Target, a DNA mimic protein DMP19 C-terminal domain-containing protein from Pseudomonadota: MSITNSPTWAQLEARWGHGFDTLLAQEQEAIALWWLEAETMNGRLDQYFWNSAGDQALIALRGLHALHMPVTAKAFGDALALFGPHYPERRDARMEVLEALEAAHGEDLFEAPSRLIQDLPEDFVQAALDRLTELYRHL

Starting antibody Fv: VH: QVQLVQSGAEVKKPGASVKVSCKAFGYTFTSYSMHWVRQAPGQGLEWVGWIARNGTVARYAQKFQGRVTMTRDTSISTAYMELSRLRSDDTAVYYCARLGVYYPRNYFEYWGQGTMVTVSS VL: DIQMTQSPSSVSASVGDRVTIACQASQSIYTDLNWYQQRPGKAPQLLIYKASTLQSGVPSRFSGSGSGTDFTLTINSLQPEDFATYYCQQNEDIISTFGGGTKLEIK

Computed backbone of the complex, before any changes:
């Protein structure tokens, strides 16, 4: 079950080729949520936060709220809060914080919120895609 | 204890399809994704794609988009990779691989033994 | 799109030698660089992850170093079982890129 074969995703990819910052907020949120799912399903949230996809975490959270994904947003928000009041959006700063968190709390710090997201209580990537499909019909 | 056991070698003609299996042992299958990597004879390693731990999401390298499908059957702890419209340059050993458990989890710690797929006319 | 350049493509060495293999990324990958060993007819095996961390069971004669764009695998006091092909891999996200490989041959 891959959304990357959909016409909506193809249109998003074409527009994404002109630069992430040129995209509509809903488009940025779809991409951020696609990466949140991909990294978290491939590893856990600690992998997501370690990797470059974690630069988009605040955009992903905004998307979860806009799409009314409260279970996922709660779990993800709780994980974000572990970084303190200012989430490190730059990867090099974030990698340093993650290493400190692991040293202080162990490698299972993100296990519980990762499990909740991995169970996909809400199909947030499909919801983001559906929203884009509707948006593109009116362009 | 972790072990990935793949299906046997295949010989195919151009235009056909092949489906390679990878059976997992020694860990909770539904807790990890499965990656696929191939290696043409005398060549290096090339990432093909991955399938999520519960099978709901798969991502493929761009060169394989539209020709590869990855699936999994959690009841028998087995992942599959199917490649269609085979060409002679798809001749390769295909490996399944799993990520490690130590932070950060972005390396392939366990590999299947490989499945040789030969595409010849 | 991150390109990984490995050098040399092959090297001949004798048992007991010290061998250094280089891997260069087209842009910074921080420490997201792994090293694999592949013996003829076998699947690759992880040697080093996170640039410099040895996988469990890997002999201490192997070491990795570097960050950013330039990385090195060093094998001190080469053994007969070390004659293999070595690959670096970056994965700053789930989409991985491998280097072209370095074949280490007995002299």

The site is largely helical. In the starting design, heavy-chain CDR-H1 and CDR-H2 gather around target Met41 and Asn42, while CDR-H3 lies against target Asp46 and Trp50. The light-chain loops reach target Trp35, Trp50, Ser52 and Arg91. Residues are numbered sequentially along each chain, not by an antibody scheme. All structures and effects on binding described here are computed, not measured in a laboratory.

## Mutant 1: heavy-chain 102

The heavy-chain edit p.Tyr102Trp replaces a CDR-H3 tyrosine that only grazes target Glu107. Should this edit be made, recognition of the target is predicted to stay about the same.

The tryptophan finds no stable partner, and heavy-chain Arg105 loses its salt bridge to target Asp46. A larger ring seems to offer little at this peripheral position. The starting design remains the running best.

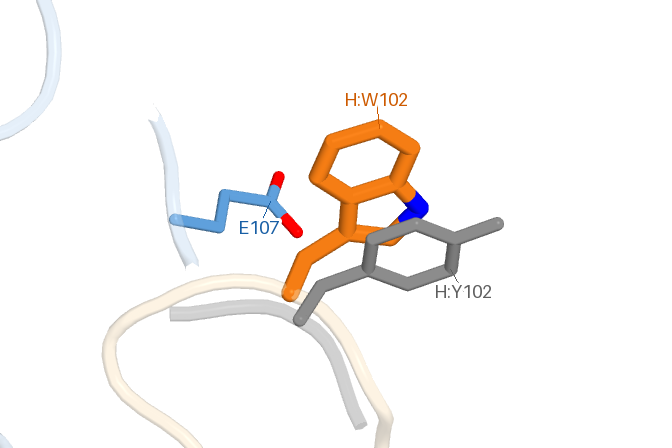
Heavy-chain p.Tyr102Trp near target Glu107, with the old side chain in gray, the new one in orange and the target in blue. Throughout, dashed lines are the polar contacts of just the one model drawn; only those that persist from model to model count as bonds in the text.

## Mutant 2: heavy-chain 58

In CDR-H2, heavy-chain p.Ala58Ser adds a hydroxyl to a residue whose backbone hydrogen-bonds to target Ser2. In its presence, modelled binding appears essentially unaffected.

The serine merely brushes target Ser2, which suggests that the original bond contributes little. The edit is not kept.

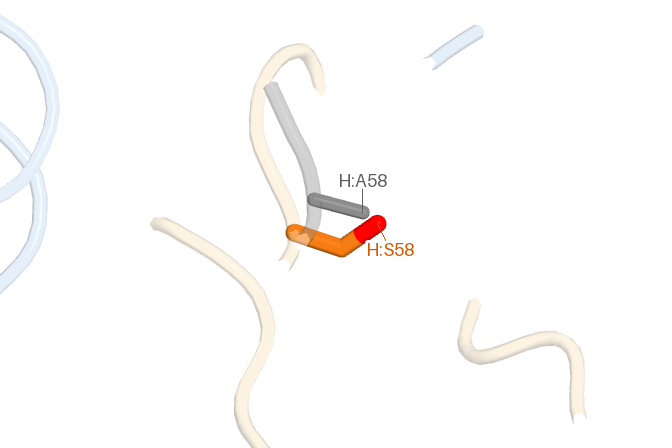
Heavy-chain p.Ala58Ser, with no target residue near enough to be drawn.

## Mutant 3: heavy-chain 102

Heavy-chain p.Tyr102Asp puts an acid in place of the tyrosine that skims target Glu107. Predicted affinity for the target: worsened.

The aspartate makes no lasting contact, and heavy-chain Ser33 loses its hydrogen bond to the backbone of target Asn42. Since tryptophan is tolerated here without a partner, repulsion from target Glu107 is a plausible cause. The running best stands.

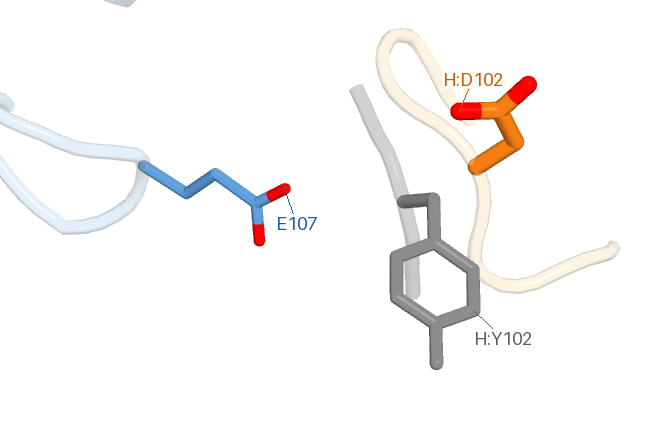
Heavy-chain p.Tyr102Asp beside target Glu107.

## Mutant 4: heavy-chain 33 and 106

This mutant combines heavy-chain p.Ser33Asp and p.Asn106Ser. In CDR-H1, Ser33 rests against target Asn42 and hydrogen-bonds to its backbone and side chain; in CDR-H3, Asn106 lightly meets target Gln47, Trp50 and Asn51. Should both edits be made, recognition is expected to deteriorate sharply.

The complex cannot be modelled reliably, so the new contacts are unknown. A carboxylate may fit poorly against target Asn42, but the effects of the two edits cannot be separated. Both are dropped.

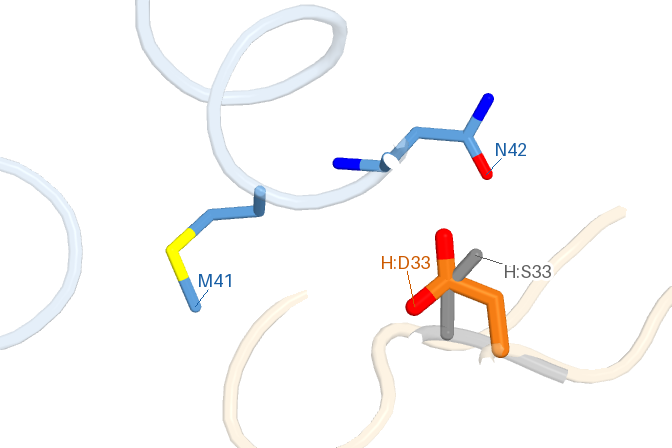
Heavy-chain p.Ser33Asp with target Met41 and Asn42.

## Mutant 5: heavy-chain 102 and light-chain 92

Heavy-chain p.Tyr102Arg accompanies light-chain p.Glu92Asp. The tyrosine grazes target Glu107, while the CDR-L3 glutamate hydrogen-bonds to target Ser52 and forms a salt bridge with target Arg91. In the presence of both edits, predicted binding appears enhanced, and this mutant becomes the running best.

The aspartate preserves those interactions and adds a backbone hydrogen bond to target Ser52, so the shorter acid may seat the loop better. The arginine has no settled contact, although its charge could suit the acidic surroundings. This comparison alone credits neither edit.

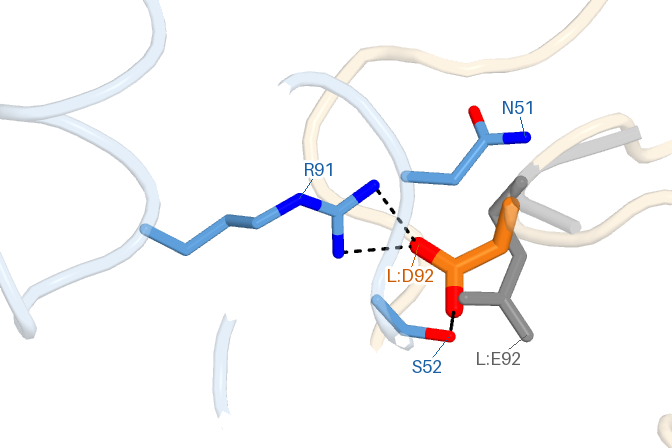
Light-chain p.Glu92Asp with target Asn51, Ser52 and Arg91.

## Mutant 6: heavy-chain 53

Heavy-chain p.Arg53Lys exchanges a CDR-H2 arginine that leans on target Gln118 and hydrogen-bonds to it. Computed affinity for the target: roughly maintained.

Lysine makes the same contacts, suggesting that either long, basic hydrogen-bond donor serves here. The running best keeps arginine.

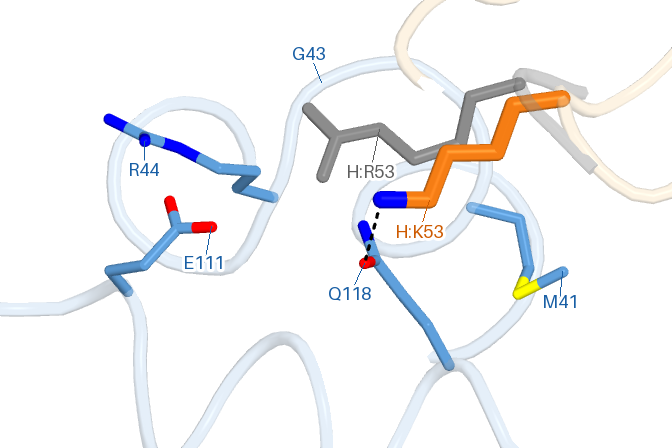
Heavy-chain p.Arg53Lys among target Met41, Gly43, Arg44, Glu111 and Gln118.

## Mutant 7: heavy-chain 104

Heavy-chain p.Pro104Lys removes a CDR-H3 proline that sits against target Trp50. Should it be made, recognition is predicted to deteriorate.

The lysine contacts target Gln47 and Trp50 and forms a salt bridge with target Glu102. However, neighbouring heavy-chain Tyr103 loses its packing against target Trp50 and Leu98. The rigid proline probably holds the loop in a shape worth more than the added charge pair, and it is retained.

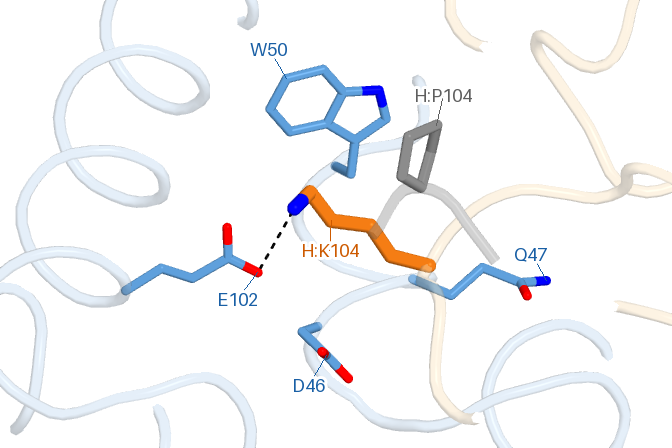
Heavy-chain p.Pro104Lys with target Asp46, Gln47, Trp50 and Glu102, the old binder superimposed on the new pose.

## Mutant 8: light-chain 93

Light-chain p.Asp93Phe replaces a CDR-L3 aspartate lying against target Trp35. With this edit present, modelled binding appears greatly diminished.

The phenylalanine does not stack on that tryptophan and only skims target Glu39, Asn42, Gln47 and Asn51. Heavy-chain Trp50 parts from target Met41, and heavy-chain Arg59 loses a salt bridge to target Glu37. The bulky ring apparently disturbs the fit of both chains, and the edit is discarded.

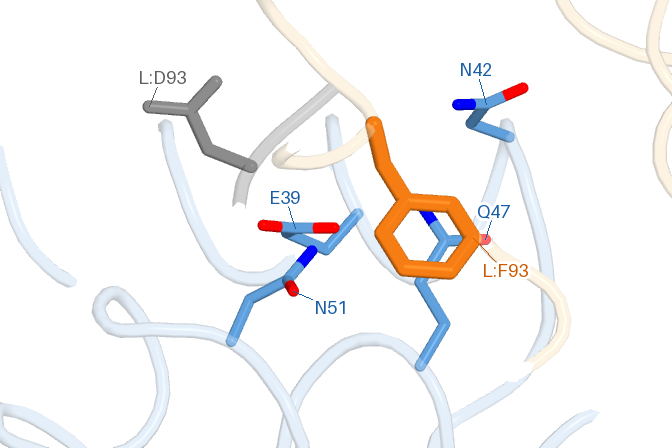
Light-chain p.Asp93Phe with target Glu39, Asn42, Gln47 and Asn51, the old binder superimposed on the new pose.

## Mutant 9: heavy-chain 57 and 105

Heavy-chain p.Val57Ala and p.Arg105Gly both trim side chains. The CDR-H2 valine covers target Glu37 and Met41; the CDR-H3 arginine forms salt bridges with target Asp46 and Glu102, close to the like-charged target Arg44. Predicted affinity for the target: reduced.

The alanine has no consistent contact, and the glycine scarcely reaches target Gln47. Lost packing, lost charge pairing or a more flexible loop could each be responsible. Neither edit is carried forward.

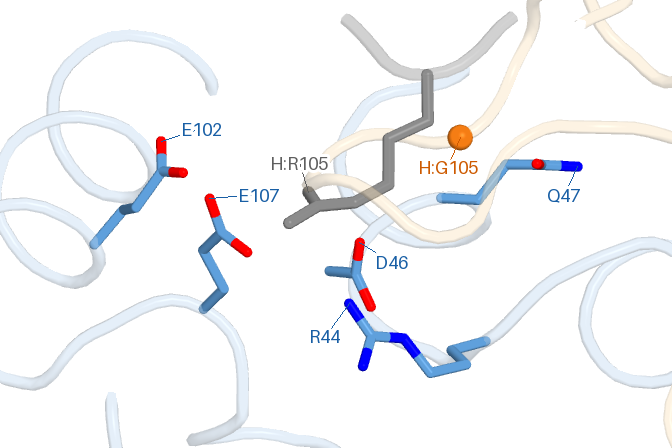
Heavy-chain p.Arg105Gly with target Arg44, Asp46, Gln47, Glu102 and Glu107.

## Mutant 10: heavy-chain 33

Heavy-chain p.Ser33Leu makes a hydrophobic residue of the serine that hydrogen-bonds to target Asn42. Should this edit be made, recognition is expected to deteriorate severely.

The pose shifts, and the leucine settles against target Met41 and Gln118. Heavy-chain His35 loses its bond to target Asn42, and CDR-H2 gives up some packing against target Ala38 and Met41. The position seems to need a small polar side chain, and serine stays.

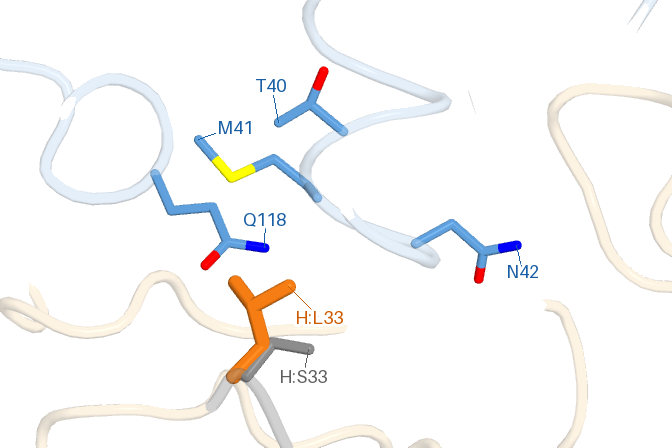
Heavy-chain p.Ser33Leu with target Thr40, Met41, Asn42 and Gln118, the old binder superimposed on the new pose.

## Mutant 11: light-chain 32

Light-chain p.Asp32Ser alters a CDR-L1 aspartate that hydrogen-bonds to target Trp50 and forms a salt bridge with target Arg91. In its presence, computed binding appears enhanced, making this the running best.

The serine has only glancing contact with target Trp50, Arg91 and Met95, and light-chain Asp92 loses a hydrogen bond to target Ser52. The contacts do not explain the gain.

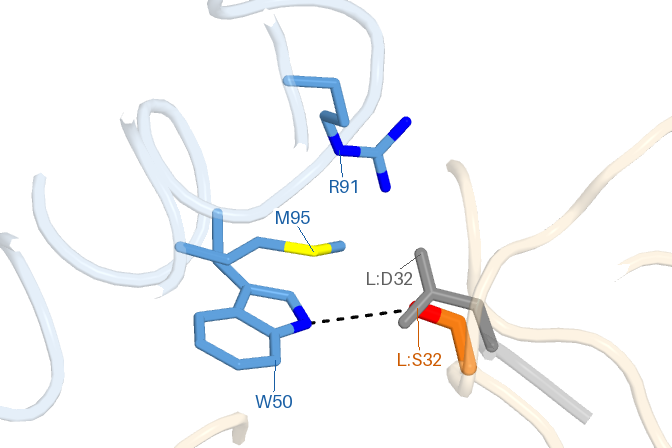
Light-chain p.Asp32Ser with target Trp50, Arg91 and Met95.

## Mutant 12: heavy-chain 31

Heavy-chain p.Ser31Asp changes a CDR-H1 serine that has no regular partner on the target. Predicted affinity: about the same.

The aspartate gains a salt bridge to target Arg115, whose benefit may be offset by the cost of stripping water from both charges. The edit is not adopted.

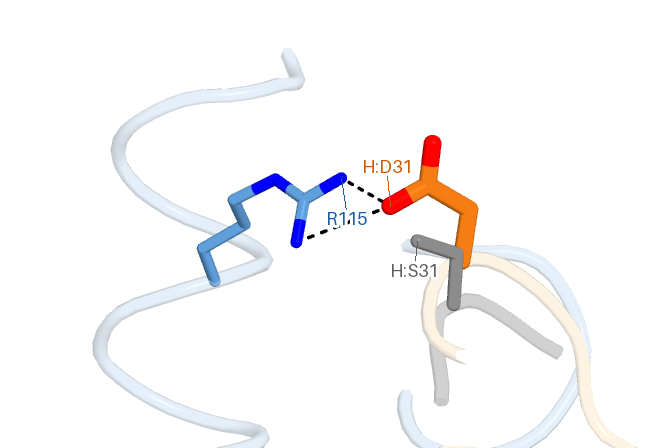
Heavy-chain p.Ser31Asp beside target Arg115.

## Mutant 13: light-chain 92

Light-chain p.Asp92Glu restores the starting residue where aspartate engages target Ser52 and Arg91. Should the reversion be made, recognition is predicted to deteriorate.

Glutamate keeps those interactions and adds packing against target Ser52, so lost contacts are not the explanation. This isolated change supports a preference for the shorter acid, perhaps because it has less flexibility to give up on binding. Aspartate is retained.

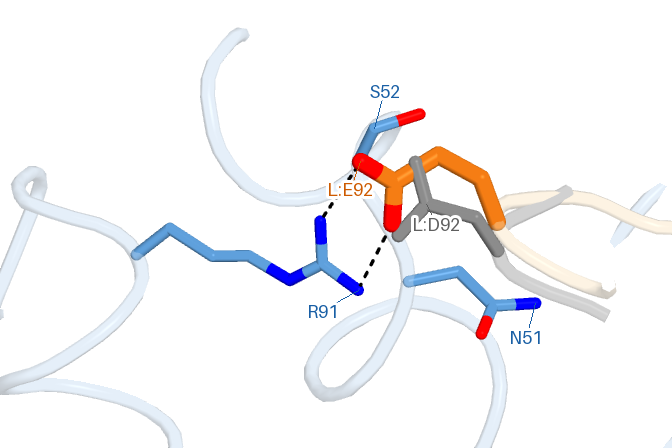
Light-chain p.Asp92Glu with target Asn51, Ser52 and Arg91.

## Mutant 14: heavy-chain 103

Heavy-chain p.Tyr103Leu replaces a CDR-H3 tyrosine nestled among target Asp46, Trp50, Leu98 and Glu102. With the edit present, modelled binding appears enhanced, and the mutant becomes the running best.

Leucine fits against target Asp46, Trp50, Leu98 and Glu99, and its backbone hydrogen-bonds to target Glu102. Heavy-chain Arg105 gains packing against target Asp46 and Gln47, although heavy-chain Ser33 and His35 lose bonds to the side chain of target Asn42. The smaller hydrophobic residue may let CDR-H3 settle closer.

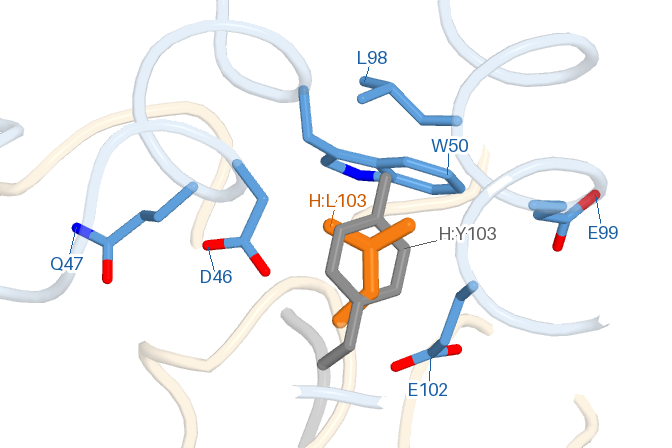
Heavy-chain p.Tyr103Leu with target Asp46, Gln47, Trp50, Leu98, Glu99 and Glu102.

## Overall design

The best design overall is mutant 14: VH: QVQLVQSGAEVKKPGASVKVSCKAFGYTFTSYSMHWVRQAPGQGLEWVGWIARNGTVARYAQKFQGRVTMTRDTSISTAYMELSRLRSDDTAVYYCARLGVRLPRNYFEYWGQGTMVTVSS VL: DIQMTQSPSSVSASVGDRVTIACQASQSIYTSLNWYQQRPGKAPQLLIYKASTLQSGVPSRFSGSGSGTDFTLTINSLQPEDFATYYCQQNDDIISTFGGGTKLEIK

It carries heavy-chain p.Tyr102Arg and p.Tyr103Leu with light-chain p.Asp32Ser and p.Glu92Asp, and is predicted to bind far better than the start. In its confidently modelled interface, heavy-chain Arg102 forms a salt bridge with target Glu107, and light-chain Ser32 hydrogen-bonds to target Trp50.

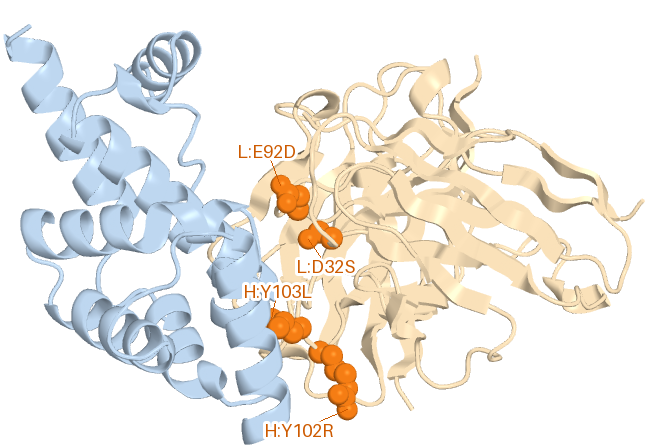
The whole final complex, with the target in pale blue, the binder in pale orange and side chains that differ from the start as orange spheres.

## What the predictions favor

Around target Met41 and Asn42, the predictions favor a small polar serine at heavy-chain 33, supported by packing from heavy-chain Trp50 and Val57. Around target Trp50 and the nearby acids, they favor leucine at heavy-chain 103 and proline at 104, probably helped by arginines at 102 and 105. On the light chain, they favor serine at 32, the shorter acid at 92 facing target Ser52 and Arg91, and aspartate over phenylalanine at 93. Heavy-chain 31, 53 and 58 tolerate the edits tried.

The changes to avoid are bulk at heavy-chain 33 or light-chain 93, an acid at heavy-chain 102, and trimming heavy-chain 57 and 105 together. A new salt bridge does not ensure better predicted binding, particularly when it costs the packing of CDR-H3.